Sixteen swaps on a helical minibinder for a microsporidian ribosomal-family protein

How does a small helical protein hold on to a surface that is greasy in some places and positively charged in others? The target here is the ribosomal protein eL8/eL30/eS12/Gadd45 domain-containing protein from Microsporidia. The site on it combines tyrosines, leucines and methionines with several lysines, mostly on helices. A binder has to cover the oily side chains without stranding polar groups, and it has to decide what to do beside the positive charges.

Everything below, structures and outcomes alike, is computed; nothing has been measured in a laboratory.

The target sequence is: MAKKNTKETAFEDKLPLAIQTGDVLFGFKECIKSLMNQRCKMIVVSGNFPPLKRKMLEYYAYLNNNVPLYFFNGTNNDLARSCDKFYRVGVLSIIDDGEADLIPAEAA

The starting minibinder, 74 residues long, is: MDEVTRNNFAKLIFKVLEEILDGKSDKINVDSSGEEVLRRLKRLAKEEGYSDEALKHADEFIEFWEELKKEARQ

The two are predicted to dock like this:
């Protein structure tokens, strides 16, 4: 019936708003830089992101104040569509979710 | 770990990760052993002028690296 992936559905609806009203960076190196600078509040990783890079990103986020990672249930193409981008998006860093309210209260 | 030590360690880890994942460094790569990675971390710390405190938790990272490589080869 109306079974829903409430977290995922809400996320996919909120992500475009965060990009429009907040501050979001795209790409692995941008994510790493934002973690180092303590600006990053949340990382979003596509489901097909290379496992080695994902594990390294998890470690680096842990090292820099345990920034939460959201594992997007979809490919980098699917994530790109959610971000309304013409290029593939494997990972992104949320600096400010603006009006989207994506960042967990613990990380905020 | 104090904030200065953590920050310096994070910078060293970033440099190593960039070299490994970029795949263009002739110094270190995805196939490097934990020993090679540790030597690279020590060299980078010396070049940056960081104290030995910056590498206080290097063993934890090396263990993580070795386990990660083991998983990736399976």
């Amino acid at each position: 019936m109306a079974k829903k992936n409430t977290k995922e559905t809400a996320f996919e609806d909120k992500l475009p708003l965060a990009i429009q009203t907040g501050d979001v960076l795209f790409g692995f190196k941008e994510c790493i830089k934002s973690l180092m600078n303590q600006r990053c509040k949340m990382i979003v990783v596509s489901g097909n992101f290379p496992p080695l890079k994902r594990k390294m990103l998890e470690y680096y986020a842990y090292l820099n104040n345990n920034v939460p990672l959201y594992f997007f249930n979809g490919t980098n193409n699917d994530l790109a569509r959610s971000c309304d981008k013409f290029y593939r998006v494997g990972v992104l860093s949320i600096i400010d979710d603006g009006e989207a309210d994506l960042i967990p209260a613990e990380a905020a | 770990m104090d904030e200065v030590t953590r920050n310096n360690f994070a910078k060293l880890i970033f440099k190593v990760l960039e070299e490994i994942l970029d795949g263009k460094s002739d110094k270190i790569n995805v196939d490097s052993s934990g020993e090679e990675v540790l030597r690279r971390l020590k060299r980078l710390a010396k070049e940056e002028g960081y104290s030995d405190e910056a590498l206080k938790h290097a063993d934890e990272f090396i263990e993580f690296w070795e386990e990660l490589k083991k998983e990736a080869r399976q």

This start is the first template. The model does not settle on one reliable placement for it against the target, so its contacts cannot be listed. Each variant is compared with the best design so far, and replaces it as the template only if it scores above it.

What does one added hydroxyl do on helix 3? F61Y keeps the aromatic ring of binder Phe61 but makes its tip polar. The old residue has no dependable contact to report. The variant is predicted to be deleterious, and the template stays. Tyr61 has no reliable placement either, so the contacts don't explain the result.

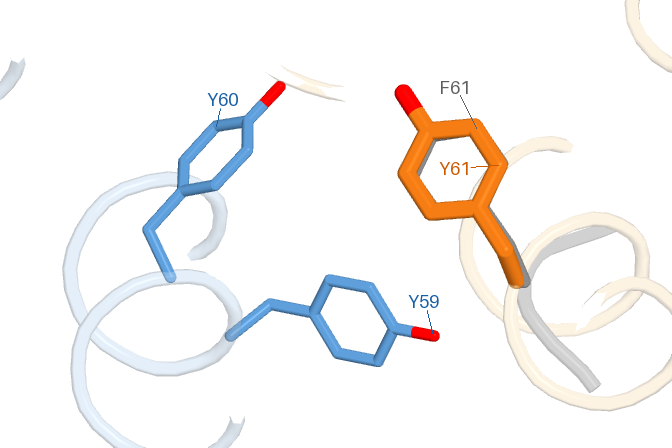
Close-up of F61Y on the binder, old side chain gray and new one orange, with target residues Tyr59 and Tyr60 in blue. The close-ups each come from a single predicted structure, whose polar contacts are dashed; some don't hold up in repeat predictions, and the text doesn't count them.

Next door, does helix 3 need the side chain of Glu60? E60G removes it entirely, charge included; what Glu60 touches is unresolved. The variant scores below the template, which is kept. No trustworthy contacts appear, but glycine generally loosens helices, and that may contribute.

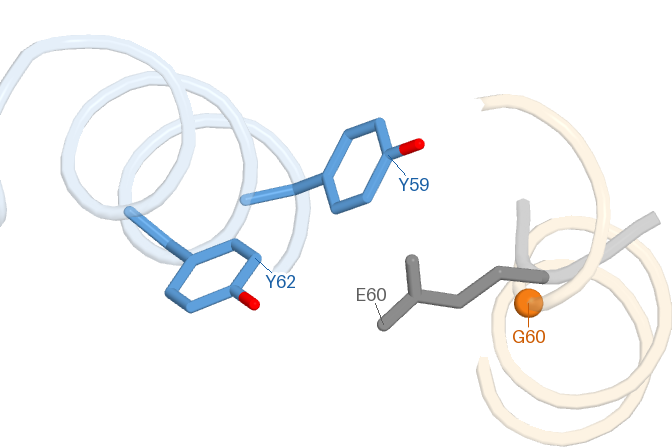
Close-up of E60G on the binder, with target residues Tyr59 and Tyr62.

Would a larger, aromatic side chain suit helix 1 at position 21? L21F replaces a branched aliphatic residue whose partners are undefined in this template. The calculation disfavors it, and the start remains the template. Phe21 is not reliably placed, so the cause stays open.

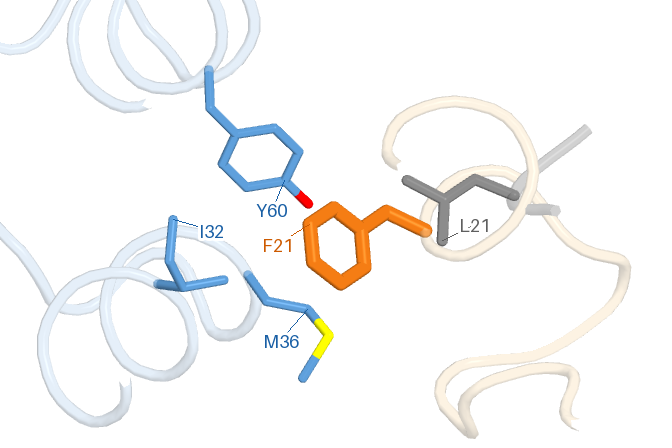
Close-up of L21F, with the old binder laid onto the new pose and target residues Ile32, Met36 and Tyr60 drawn.

If a hydroxyl is one way to change Phe61, what about losing the ring? F61I keeps the position hydrophobic but not aromatic, again with no defined starting contact. The swap is expected to hurt, and is not carried forward. Ile61 has no settled contacts, but together with F61Y the result hints that this position prefers a ring that is also apolar.

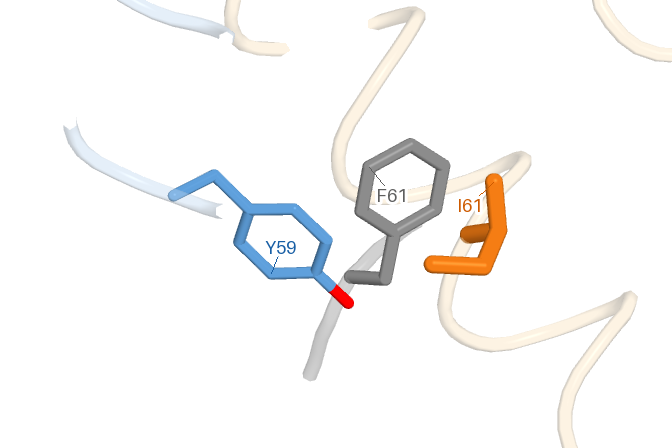
Close-up of F61I on the binder, with target residue Tyr59.

Can the far end of helix 3 accept a smaller, more polar residue? L68T trims binder Leu68, whose contacts are also undefined at this stage. The variant is computed to be unfavorable, and the template is unchanged. Thr68 gives no clear contacts; lost hydrophobic bulk is a plausible reason.

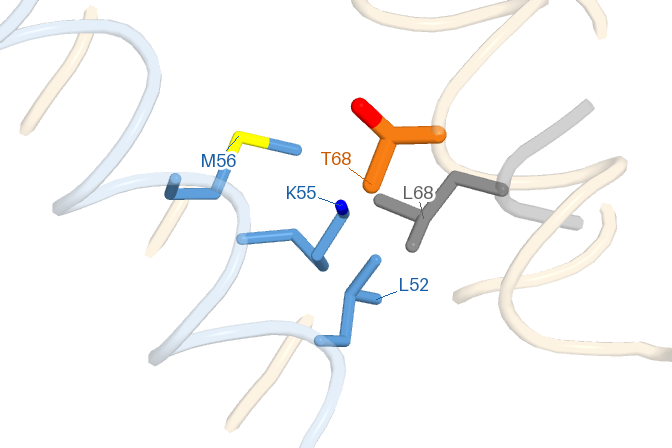
Close-up of L68T on the binder, with target residues Leu52, Lys55 and Met56.

Does helix 1 need an aromatic residue at position 14? F14Q exchanges Phe14, with no contact yet assigned, for a polar amide. It scores below the template and is set aside. The new pose is no clearer, though swapping an oily ring for a polar group plausibly costs hydrophobic contact.

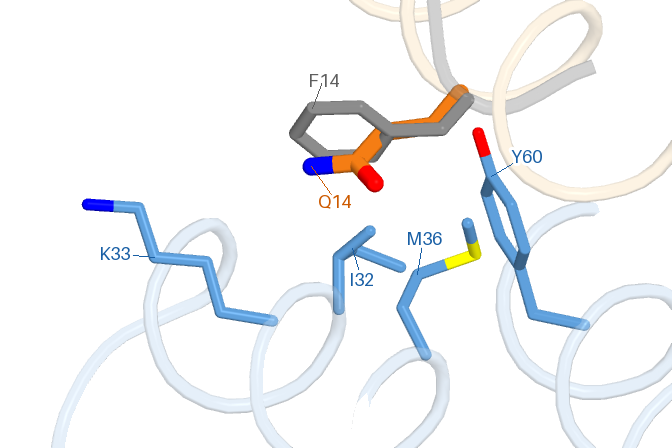
Close-up of F14Q on the binder, with target residues Ile32, Lys33, Met36 and Tyr60.

What if the aromatic ring goes in at position 17 instead? L17F enlarges a helix 1 leucine that has no dependable contact in the template. The variant is predicted to be strongly beneficial, by a large margin, and becomes the new template. The model now places the binder with confidence, and Phe17 lies against target Met56. The larger aromatic surface probably suits that oily methionine.

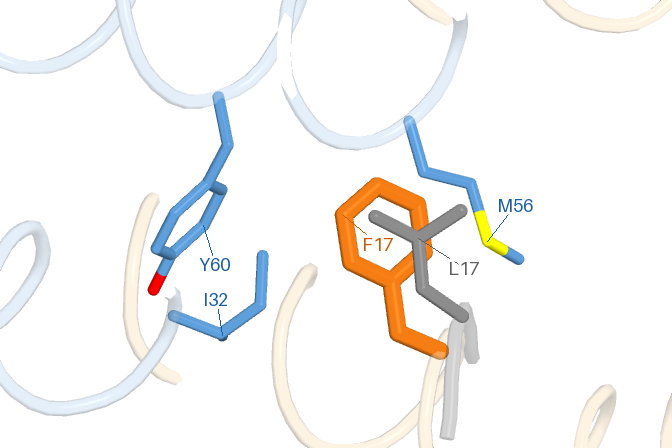
Close-up of L17F on the binder, with target residues Ile32, Met56 and Tyr60.

Near the start of helix 1, does a positive charge have a use? N7R replaces Asn7, which makes no lasting contact with the target. The calculation favors the variant, and it is carried forward on top of L17F. Arg7 makes no lasting contact itself; instead the neighboring binder Arg6 now rests against target Gln38. Why the swap helps is not clear from this, so any benefit through Arg7 looks indirect.

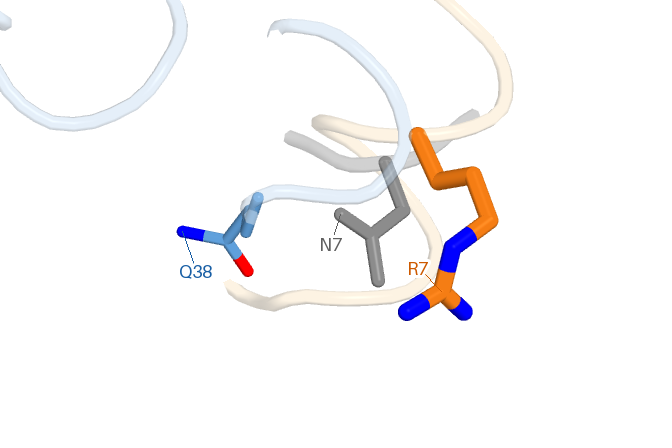
Close-up of N7R on the binder, with target residue Gln38.

Is there room for a bigger side chain at position 10? A10H replaces a small helix 1 residue that lies on target Tyr60 and hydrogen-bonds to it through its backbone. The swap is computed to be highly unfavorable, so the template holds. His10 keeps that bond and adds contacts with target Met36, Leu63 and Asn64. Yet binder Lys11, Phe14 and Ile20 lose packing on Met36, Tyr60 and Met56 respectively. The added bulk may shift the helix at the expense of its neighbors.

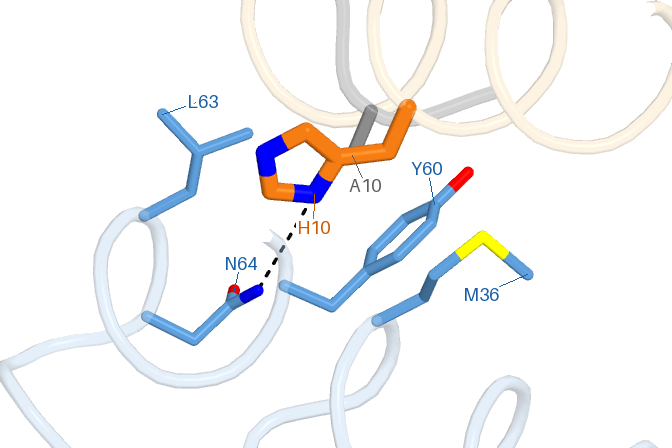
Close-up of A10H on the binder, with target residues Met36, Tyr60, Leu63 and Asn64.

Does a negative charge matter in the loop at position 51? S51D changes a serine that has no lasting contact with the target. The variant is predicted to be neutral, and the template is retained. Asp51 has no lasting contact either, which fits a position away from the interface.

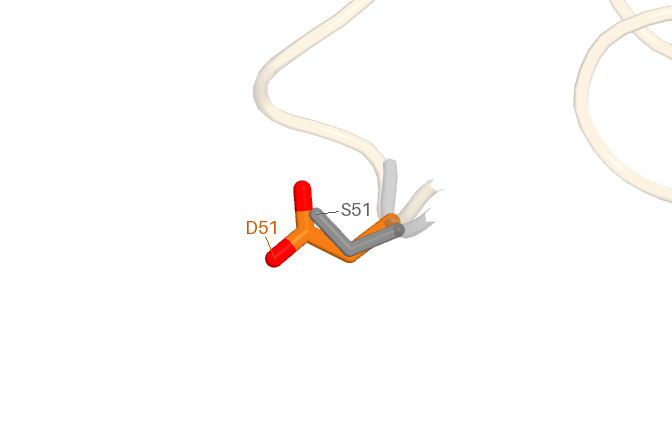
Close-up of S51D on the binder, where no target residue is close enough to be drawn.

Could position 60 trade its charge for an aromatic ring? E60F removes a glutamate that now has a defined role: it hydrogen-bonds to target Tyr62 and packs against it. The variant scores far below the template and is dropped. Phe60 keeps no lasting contact with the target. Like glycine, phenylalanine cannot replace the carboxylate, so losing that polar partner is a likely cost.

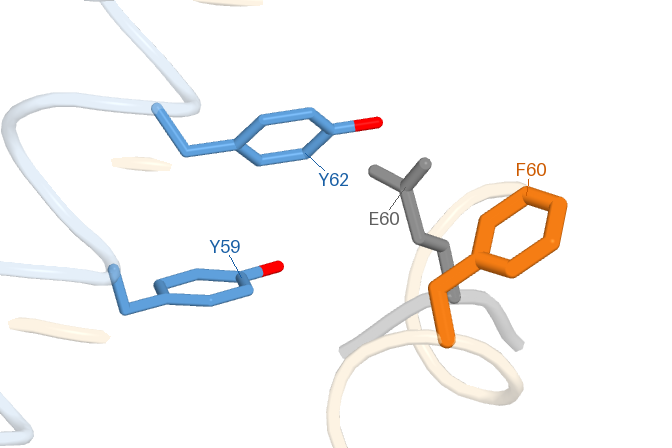
Close-up of E60F on the binder, with target residues Tyr59 and Tyr62.

With a lysine nearby, would an acid work at position 68? L68D replaces Leu68, which in this template covers target Leu52 and Lys55. The swap is strongly disfavored by the calculation, and the template stands. The model loses its confident placement altogether. A charged group is a poor substitute for leucine against Leu52, and the nearby lysine evidently does not make up for it.

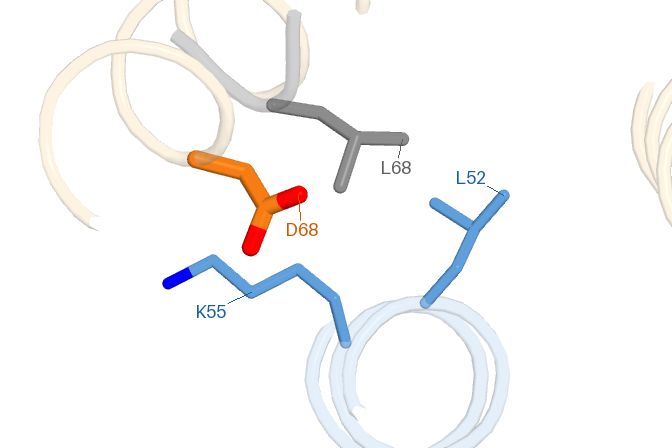
Close-up of L68D on the binder, with target residues Leu52 and Lys55.

Then would more surface help there? L68Y starts from the same leucine and the same two contacts. It is expected to hurt badly, and is not kept. Tyr68 holds both contacts and adds target Pro51, but binder Lys11, Phe14 and Ile20 again lose packing on Met36, Tyr60 and Met56. The larger side chain perhaps fits only if the binder shifts.

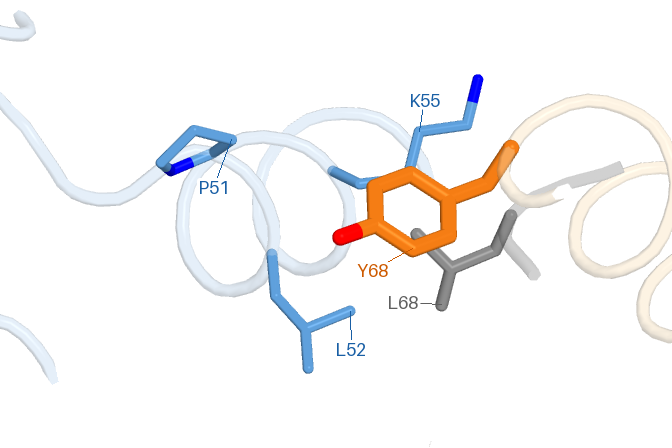
Close-up of L68Y on the binder, with target residues Pro51, Leu52 and Lys55.

Can a hydroxyl serve beside two tyrosines? I13T shortens Ile13, a helix 1 residue packed on target Tyr59 and Tyr60. The variant is predicted to be highly deleterious, leaving the template as it was. Thr13 gains a hydrogen bond to Tyr60 but no longer packs on either tyrosine, and binder Phe9 loses its contact with Leu63. One hydrogen bond probably does not repay the lost hydrophobic cover.

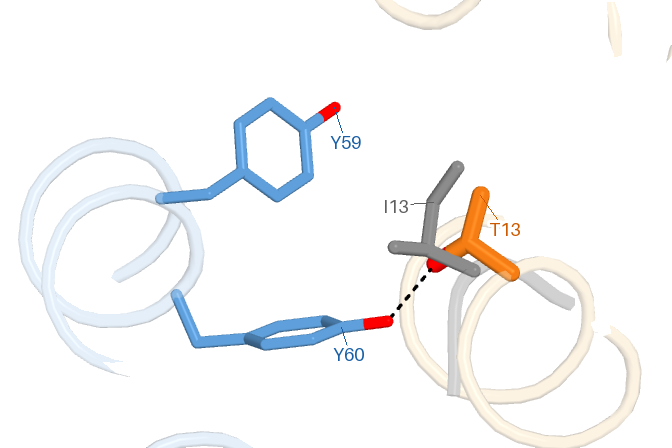
Close-up of I13T on the binder, with target residues Tyr59 and Tyr60.

Is a salt bridge worth more than an oily contact near the end of helix 3? E71V removes Glu71, which pairs with target Lys55. The variant scores above the template and replaces it, joining L17F and N7R. Val71 packs on target Pro51 and on the hydrocarbon part of Lys55. Hydrophobic contact may pay better here than the exposed charge pair.

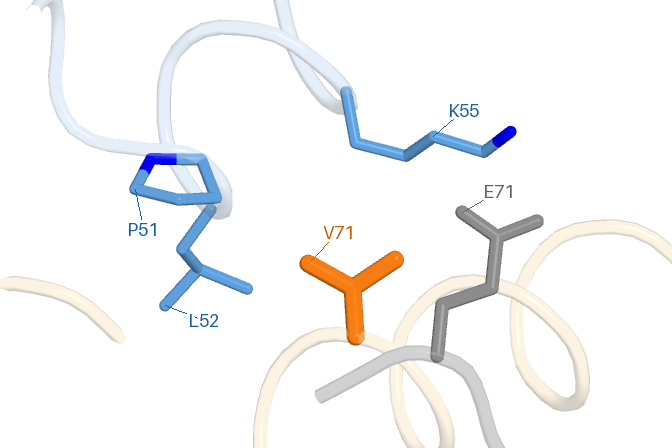
Close-up of E71V on the binder, with target residues Pro51, Leu52 and Lys55.

Back at position 10, would a purely hydrophobic enlargement fare differently from histidine? A10L again starts from Ala10, on Tyr60 with its backbone hydrogen bond. The swap is computed to be unfavorable, and the template is not replaced. Leu10 keeps the bond and reaches Met36 and Leu63, but binder Met1 and Phe9 lose Leu63, and Glu60 loses its hydrogen bond to Tyr62. As with histidine, size seems to be the problem.

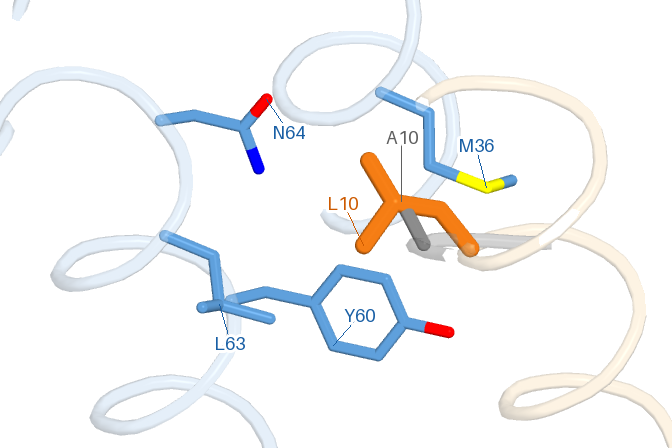
Close-up of A10L on the binder, with target residues Met36, Tyr60, Leu63 and Asn64.

The best design is therefore the start carrying L17F/N7R/E71V, predicted to be far better than the start: MDEVTRRNFAKLIFKVFEEILDGKSDKINVDSSGEEVLRRLKRLAKEEGYSDEALKHADEFIEFWEELKKVARQ

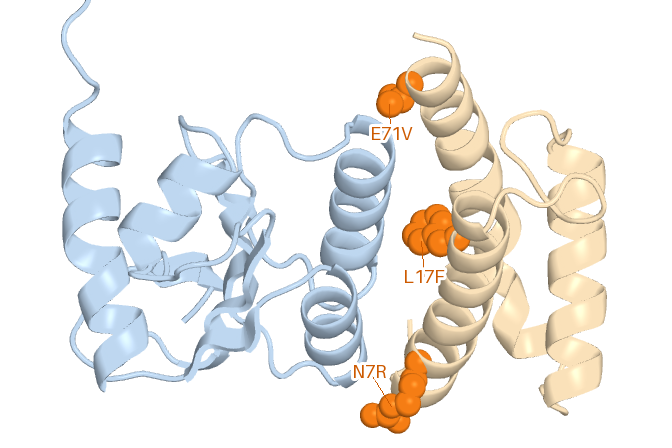
The whole final complex, target pale blue and binder pale orange, with the side chains that differ from the start as orange spheres.

What does this target want from a binder? The predictions favor a hydrophobic face on helix 1: Ile13 on Tyr59 and Tyr60, Phe14 on Lys29, Ile32 and Tyr60, and Phe17 on Met56 and Tyr60. Position 10 should stay small, since both larger residues tried there score lower. On helix 3, they favor glutamate at 60 for Tyr62, phenylalanine at 61 for Tyr59, leucine at 68 for Leu52, Lys55 and Met56, and valine over glutamate at 71 for Pro51 and Lys55. At the edge, Arg6 bonds to Asn64 and to the backbone of Met36.

The things to avoid are polar replacements at 13, 14 and 68, and extra bulk at 10 or 68, even when it brings new contacts. Some lessons are softer: the swaps at 14, 21 and 61 were tried only before the binder had a reliable placement, and the gain from Arg7 has no direct contact behind it.